The target is a phosphopantetheine-binding protein from Herbaspirillum.

Target sequence: MEWINIINEVVPYTMGGARNGVKLTGEEESFYDVGLDSLDVAALSVYLCEVLAVPPSVERNGDLGNIADMIAFLDQHAVRRNLTVPQIRALLD

Starting nanobody, numbered sequentially along the chain: QVQLVETGGGLVQPGGSLRLSCTASGFTFSDRYTTWYRQAPGKQRELVAVIWRVSGITNYTDSVRGRFTISRDNTKNMVYLQMNSLKPEDTAVYYCNVVLNKSWGQGTQVTVSS

The two are predicted to dock like this:
Amino acid sequence: MEWINIINEVVPYTMGGARNGVKLTGEEESFYDVGLDSLDVAALSVYLCEVLAVPPSVERNGDLGNIADMIAFLDQHAVRRNLTVPQIRALLD
Amino acid sequence: QVQLVETGGGLVQPGGSLRLSCTASGFTFSDRYTTWYRQAPGKQRELVAVIWRVSGITNYTDSVRGRFTISRDNTKNMVYLQMNSLKPEDTAVYYCNVVLNKSWGQGTQVTVSS
């Protein structure tokens, strides 16, 4: 599940440190069911857009309610693709 | 080289207001996701607010929603945090940043004390 793994790598870097230990396991989970609040989801979205170079023209303004919606958005719009875990960490660290 | 400077902090009584300012060298805020964080003594830095790079939509942590407003002035290349109805639990050093920028400014101290 490549997108899930990418999302999980980004979660700790959103500076939601109180969310330490949050790990997404499936596409049908709600972000809120795993303990993320609306700011956490917004921060995750903006970090992923920067990491994956999502074009500004397709920026989602609304809440991406579940993981499947976020994955579909990234799968459609991400420009910087096929990143390895070390490459993602280099952008975040 | 990116540098961020936070100003506008100070000592204020509960119920008071402060406006924090953030200036930058080495980039512009107009195309960046911009954030405010705060860090109280002995605690981890926490995200307080974000403003989106193009839409300008804003998001806030629950404890400040309705009281704090993040905004951006692209003509001055500045970002602000207007803080109203301040409470003692808002006492912290406040930092601005942009997403993926690894360098932090010195921050500005906000102290809310009766």

All structures and binding outcomes here are computed predictions, not measurements.

The first round puts leucine in place of Trp52 and glycine in place of Val54, both in the binder's CDR2, and the pair likely favors complex formation. Leu52 gives up tryptophan's contacts with target Val46 and Arg60, keeps Glu59 and reaches Asn61. Gly54 trades packing on target Pro56 for a backbone hydrogen bond to Glu59. Binder Ser55 and Thr58 also gain hydrogen bonds, to target Glu59 and Asn61 respectively, so less bulk may let the two loops settle together. Both replacements enter the running best.

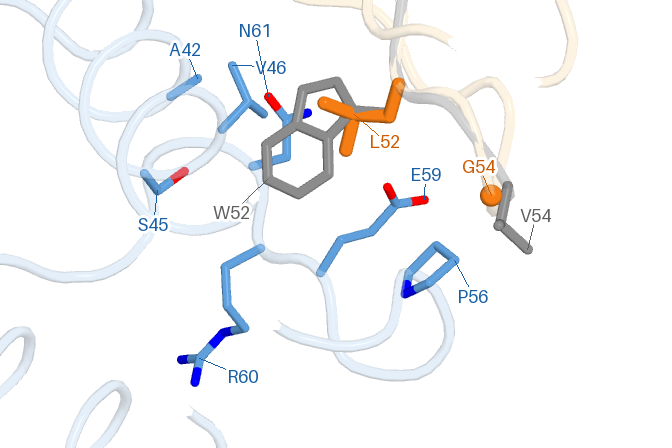
Leu52 and Gly54 near target Pro56, Glu59 and Asn61, with old side chains gray, new ones orange and target residues blue. These views use one predicted model apiece and draw its polar contacts as dashes; the text goes by what most predictions agree on, which may be fewer bonds.

Next come arginine in place of Gly54 and threonine in place of CDR3's Val99. The model suggests that they leave affinity far lower, and both are dropped. No reliable pose emerges, so the cause is uncertain. Arginine may crowd the backbone approach to target Glu59, while threonine brings a hydroxyl to where valine packed against target Val46, Tyr47 and Glu50.

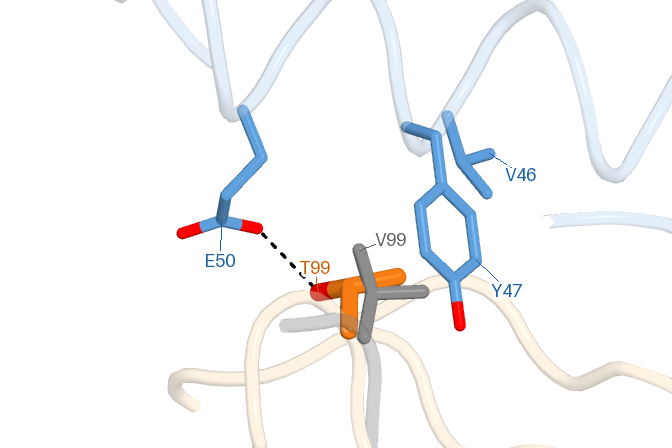
Threonine in place of Val99, with target Val46, Tyr47 and Glu50.

Aspartate in place of CDR2's Ser55 is predicted to harm binding and is not kept. Serine hydrogen bonds to target Glu59 through both backbone and side chain. Aspartate loses those bonds and sets one negative charge beside another, and the repulsion plausibly explains why binder Gly54 also lets go of Glu59.

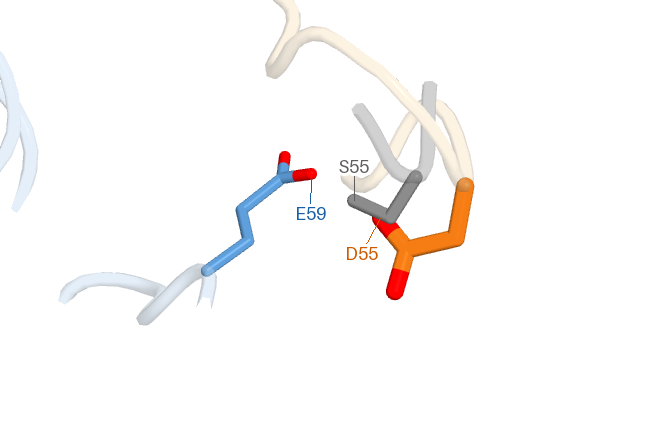
Aspartate in place of Ser55, beside target Glu59.

With glutamine in place of Leu52 and threonine in place of Asn59, both in CDR2, the binder is expected to grip less tightly. Gln52 only grazes the target, where leucine rested on Glu59 and Asn61. Thr59 packs against target Leu39 and Ala42 but lacks asparagine's hydrogen bonds to Ser38 and Asn61. Either loss could be responsible, and the running best stands.

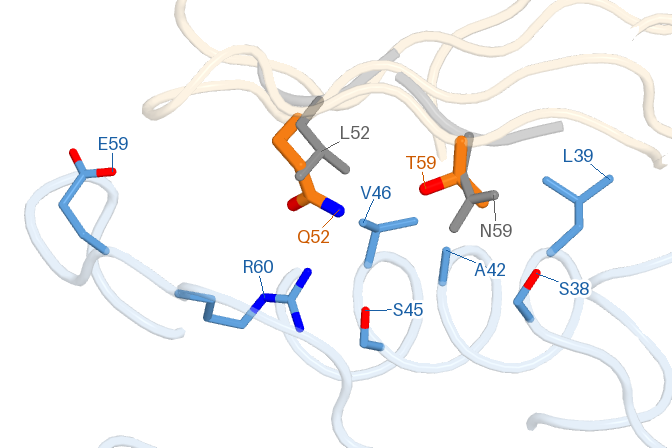
Gln52 and Thr59, with target Ser38, Leu39, Ala42 and Glu59.

Lysine in place of Arg53, together with threonine in place of Ser55, likely favors the complex. Lysine does what arginine did in CDR2, forming a salt bridge with target Glu50 and lying against Pro56. Threonine preserves serine's hydrogen bonds to target Glu59 and adds packing on it, presumably through the extra methyl group. That is the visible gain, though the round cannot divide the credit. Both are carried forward.

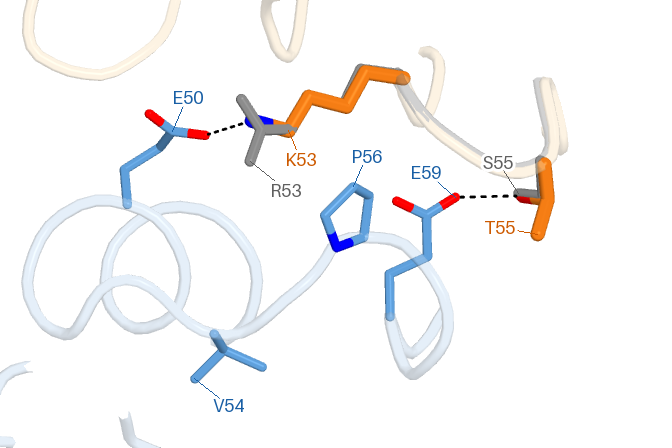
Lys53 and Thr55, with target Glu50, Pro56 and Glu59.

In CDR3, leucine in place of Val99 and methionine in place of Leu100 leave modelled affinity far lower, and neither is kept. Leu99 touches the same target residues as valine. Met100 leaves target Val51 but reaches Leu91 and Leu92 and makes a backbone hydrogen bond to Tyr47, while binder Lys102 loses its bond to the backbone of Ala90. These contacts do not readily explain so large a drop.

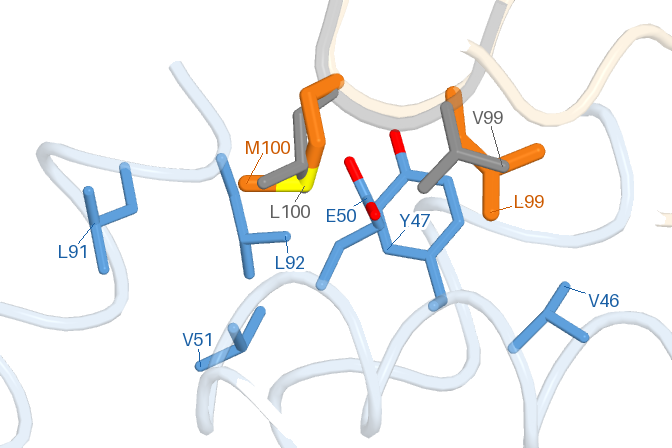
Leu99 and Met100, with target Val46, Tyr47, Val51, Leu91 and Leu92.

Serine in place of CDR2's Ile57 is computed to benefit binding and joins the running best. Isoleucine packed against target Asn61, which serine hardly reaches, and binder Asn59 stops packing there too. Lost contacts do not account for an improvement, but a small polar group may suit this polar loop better than a branched hydrocarbon.

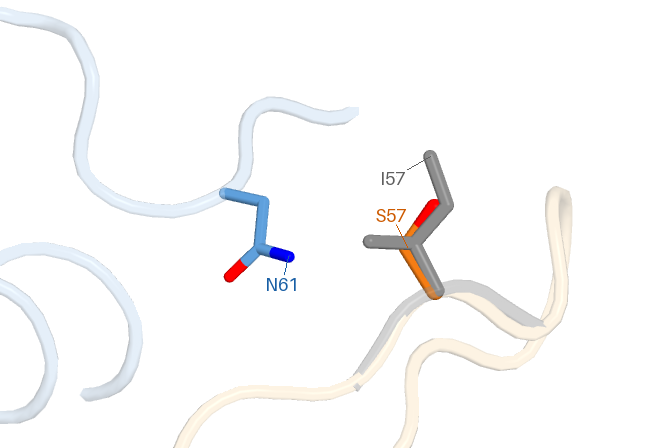
Serine in place of Ile57, near target Asn61.

With glutamine in place of Thr58, the binder is predicted to hold the target about as tightly. This CDR2 position bonds to target Asn61 through its backbone, which either residue can supply. Binder Asn59 picks up a contact with target Ala42 to no clear advantage, and threonine stays.

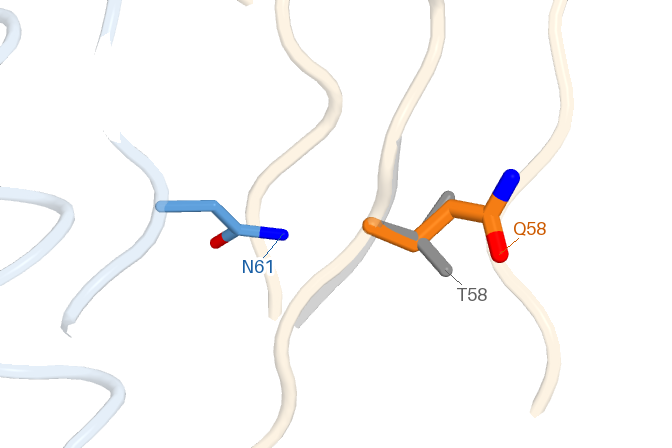
Glutamine in place of Thr58, beside target Asn61.

Arginine in place of Lys53 and isoleucine in place of Ser57 likely disfavor complex formation. Arginine keeps the contacts with target Glu50 and Pro56, and isoleucine again packs on Asn61, while the binder's CDR1 residue Tyr33 stops packing on target Glu59. The result agrees with the earlier preference for serine at 57 but does not isolate arginine's effect. Lys53 and Ser57 remain.

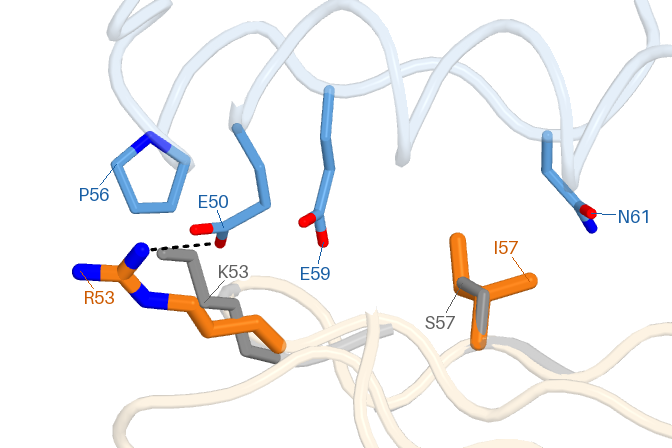
Arg53 and Ile57, with target Glu50, Pro56, Glu59 and Asn61.

The model suggests that leucine in place of Asn59 leaves affinity much lower, so asparagine is retained. Its amide hydrogen bonds to the side chain and backbone of target Ser38 and to Asn61. Leucine is similar in size but can only pack, here against target Ala42 and Asn61, and binder Thr58 loses its backbone bond as well. The amide therefore seems to anchor this end of CDR2, consistent with the earlier threonine result.

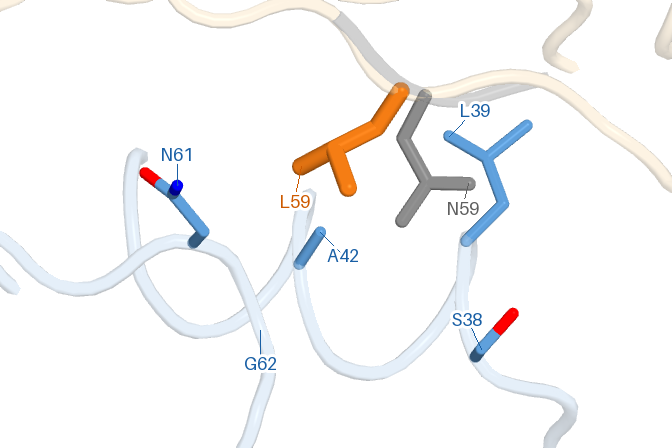
Leucine in place of Asn59, with target Ser38, Leu39, Ala42 and Asn61.

Phenylalanine in place of Lys53, with histidine in place of CDR3's Lys102, is predicted to be very harmful to binding. Phe53 still lies on target Pro56 but cannot form the salt bridge to Glu50. His102 exchanges hydrogen bonds to the backbone of target Ala90 and Asp93 for a bond to that of Leu92. Binder Tyr33 also loses its hold on target Glu59. Removing positive charge from two acidic spots is a plausible cause, and both lysines stay.

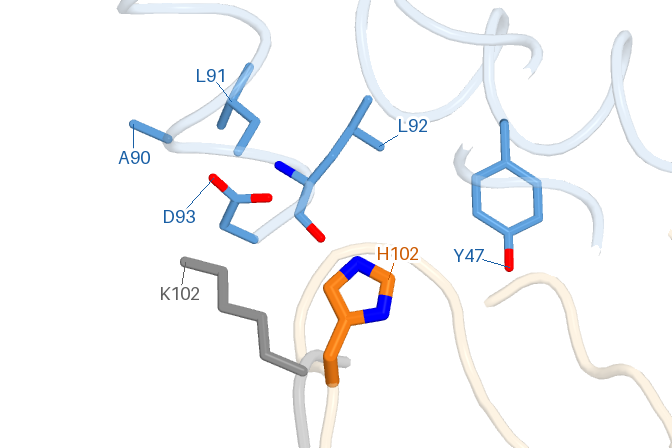
Histidine in place of Lys102, with target Ala90, Leu92 and Asp93.

Given aspartate in place of Tyr33 and serine in place of Val99, the binder is expected to grip far less tightly. Tyrosine spans target Val46, Glu50 and Glu59 and hydrogen bonds to the last. Aspartate keeps only Val46 and, in a shifted pose, pairs with target Arg60. Ser99 merely brushes Val46, abandoning Tyr47 and Glu50. The new salt bridge apparently cannot make up for the lost packing, and both replacements are discarded.

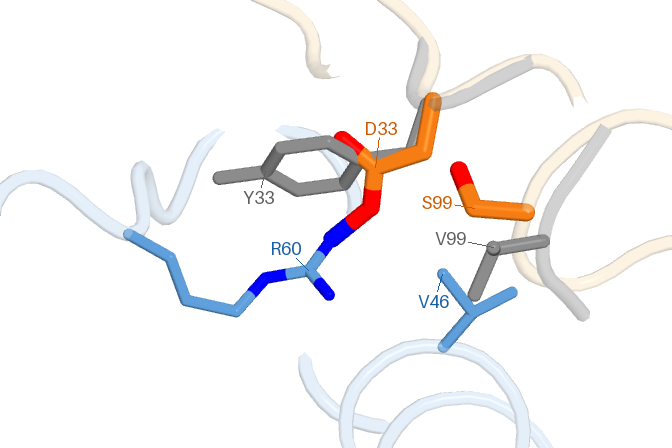
Asp33 and Ser99 with target Val46 and Arg60, the old binder laid onto the new pose.

Glutamate in place of Tyr33 and alanine in place of Gly54 likely disfavor the complex strongly, leaving the running best unchanged. Glu33 touches target Val46 but brings its negative charge close to Glu50. Ala54 makes no lasting contact where glycine bonded to target Glu59, and binder Leu52 and Lys53 lose their packing. Repulsion, crowding by the methyl group, or both may displace CDR2.

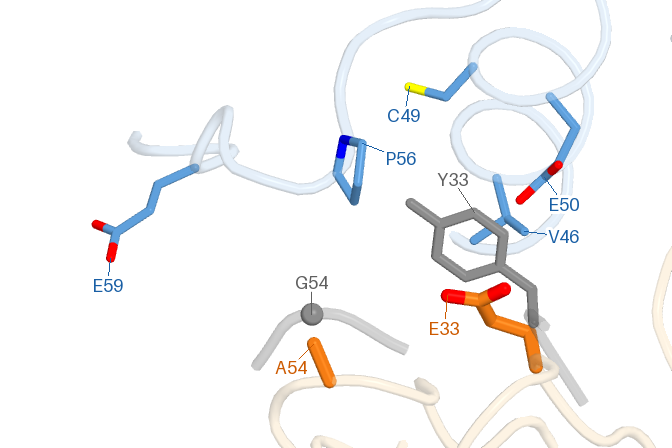
Glu33 and Ala54, with target Val46, Glu50, Pro56 and Glu59.

Tryptophan in place of Leu52 leaves modelled affinity about where it was, and leucine stays. The larger ring adds target Ser45, Val46 and Arg60 to leucine's contacts, but binder Thr55 stops packing on target Glu59 and binder Asn59 loses its bond to the Ser38 backbone. Gains and losses seem to cancel. This hints that the first round's improvement owes more to Gly54, although the surrounding loop has since changed.

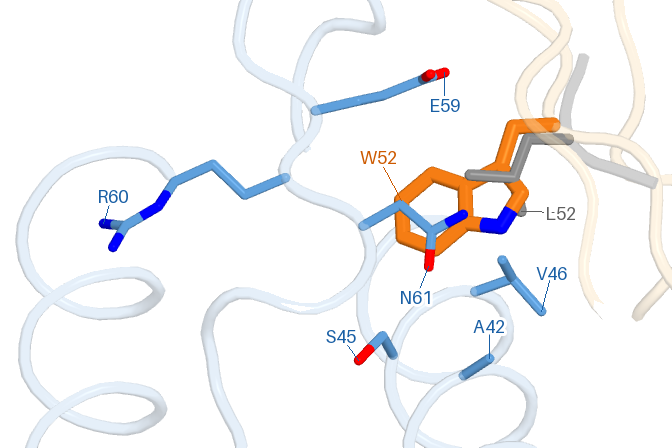
Tryptophan in place of Leu52, with target Ser45, Val46, Glu59, Arg60 and Asn61.

Asparagine in place of Tyr33 and serine in place of Gly54 are computed to harm binding greatly and are set aside. Asn33 hydrogen bonds to target Glu50 and Glu59 but packs only on Val46. Ser54 bonds to target Glu59 and the Pro56 backbone, while binder Thr55 loses its whole hold on Glu59. The new polar contacts seem a poor exchange for those of the tyrosine ring and Thr55.

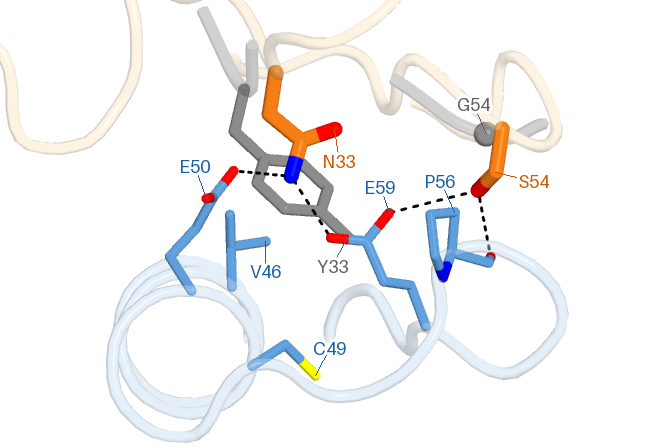
Asn33 and Ser54, with target Val46, Glu50, Pro56 and Glu59.

With arginine in place of Tyr33 and glutamate in place of Gly54, the predicted grip is far weaker, and neither is adopted. The complex has no dependable pose from which to read contacts. Arginine might seem suited to the target's nearby glutamates, but it removes the aromatic ring, and Glu54 would add bulk and like charge beside target Glu59.

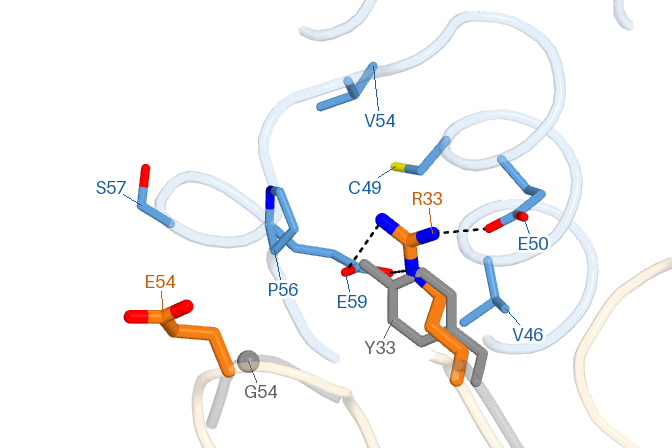
Arg33 and Glu54, with target Val46, Glu50, Pro56 and Glu59.

Isoleucine in place of Tyr33 likely disfavors complex formation strongly, so tyrosine stays. Isoleucine still packs on target Val46, Glu50 and Glu59 but cannot hydrogen bond to Glu59. The binder's Gly54 loses its bond to that glutamate too, and framework Tyr37 loses its bond to the target's Thr14 backbone. A new salt bridge from binder Lys53 to target Glu59 does not compensate. As a lone replacement, this suggests that position 33 needs more than hydrophobic contact.

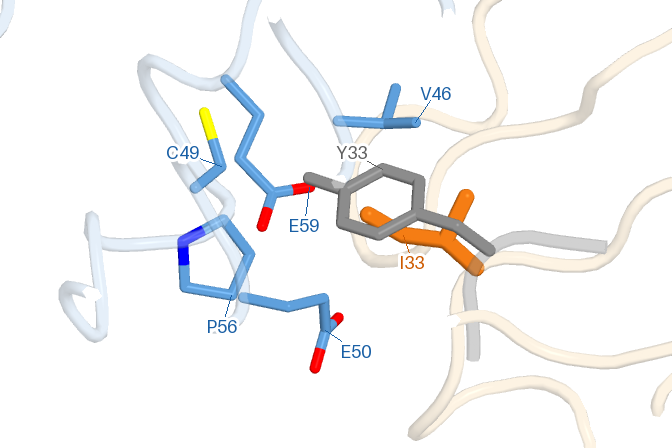
Isoleucine in place of Tyr33, with target Val46, Glu50 and Glu59.

The best design overall carries Leu52, Lys53, Gly54, Thr55 and Ser57. It is predicted to bind far better than the starting nanobody, with a confidently modelled interface.

Final sequence: QVQLVETGGGLVQPGGSLRLSCTASGFTFSDRYTTWYRQAPGKQRELVAVILKGTGSTNYTDSVRGRFTISRDNTKNMVYLQMNSLKPEDTAVYYCNVVLNKSWGQGTQVTVSS

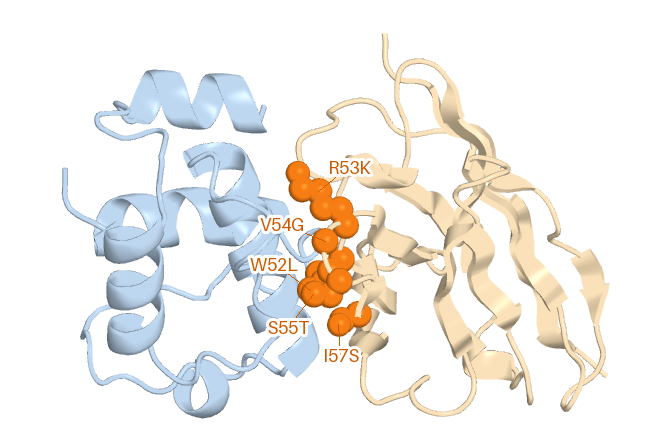
The final complex, with the target pale blue, the binder pale orange and side chains that differ from the start as orange spheres.

The predictions favor a binder that surrounds target Glu59 with neutral hydrogen bond donors and close packing: tyrosine at 33, glycine at 54 and threonine at 55. They favor a positive residue at 53 facing target Glu50, asparagine at 59 for target Ser38 and Asn61, and serine over isoleucine at 57. Position 52 accepts leucine or tryptophan, and 58, which binds through its backbone, accepts threonine or glutamine.

In CDR3, the favored designs keep hydrophobic Val99 and Leu100 against the target helix bearing Val46, Tyr47 and Val51, with Lys102 reaching the target's C-terminus, although these positions were changed only in paired replacements. The predictions argue against acidic side chains near target Glu50 or Glu59, against replacing binder Tyr33 or Asn59 with plain hydrocarbon and, less certainly, against any side chain at 54. Extra contacts do not by themselves improve predicted binding, especially when they cost the hydrogen bonds around target Glu59.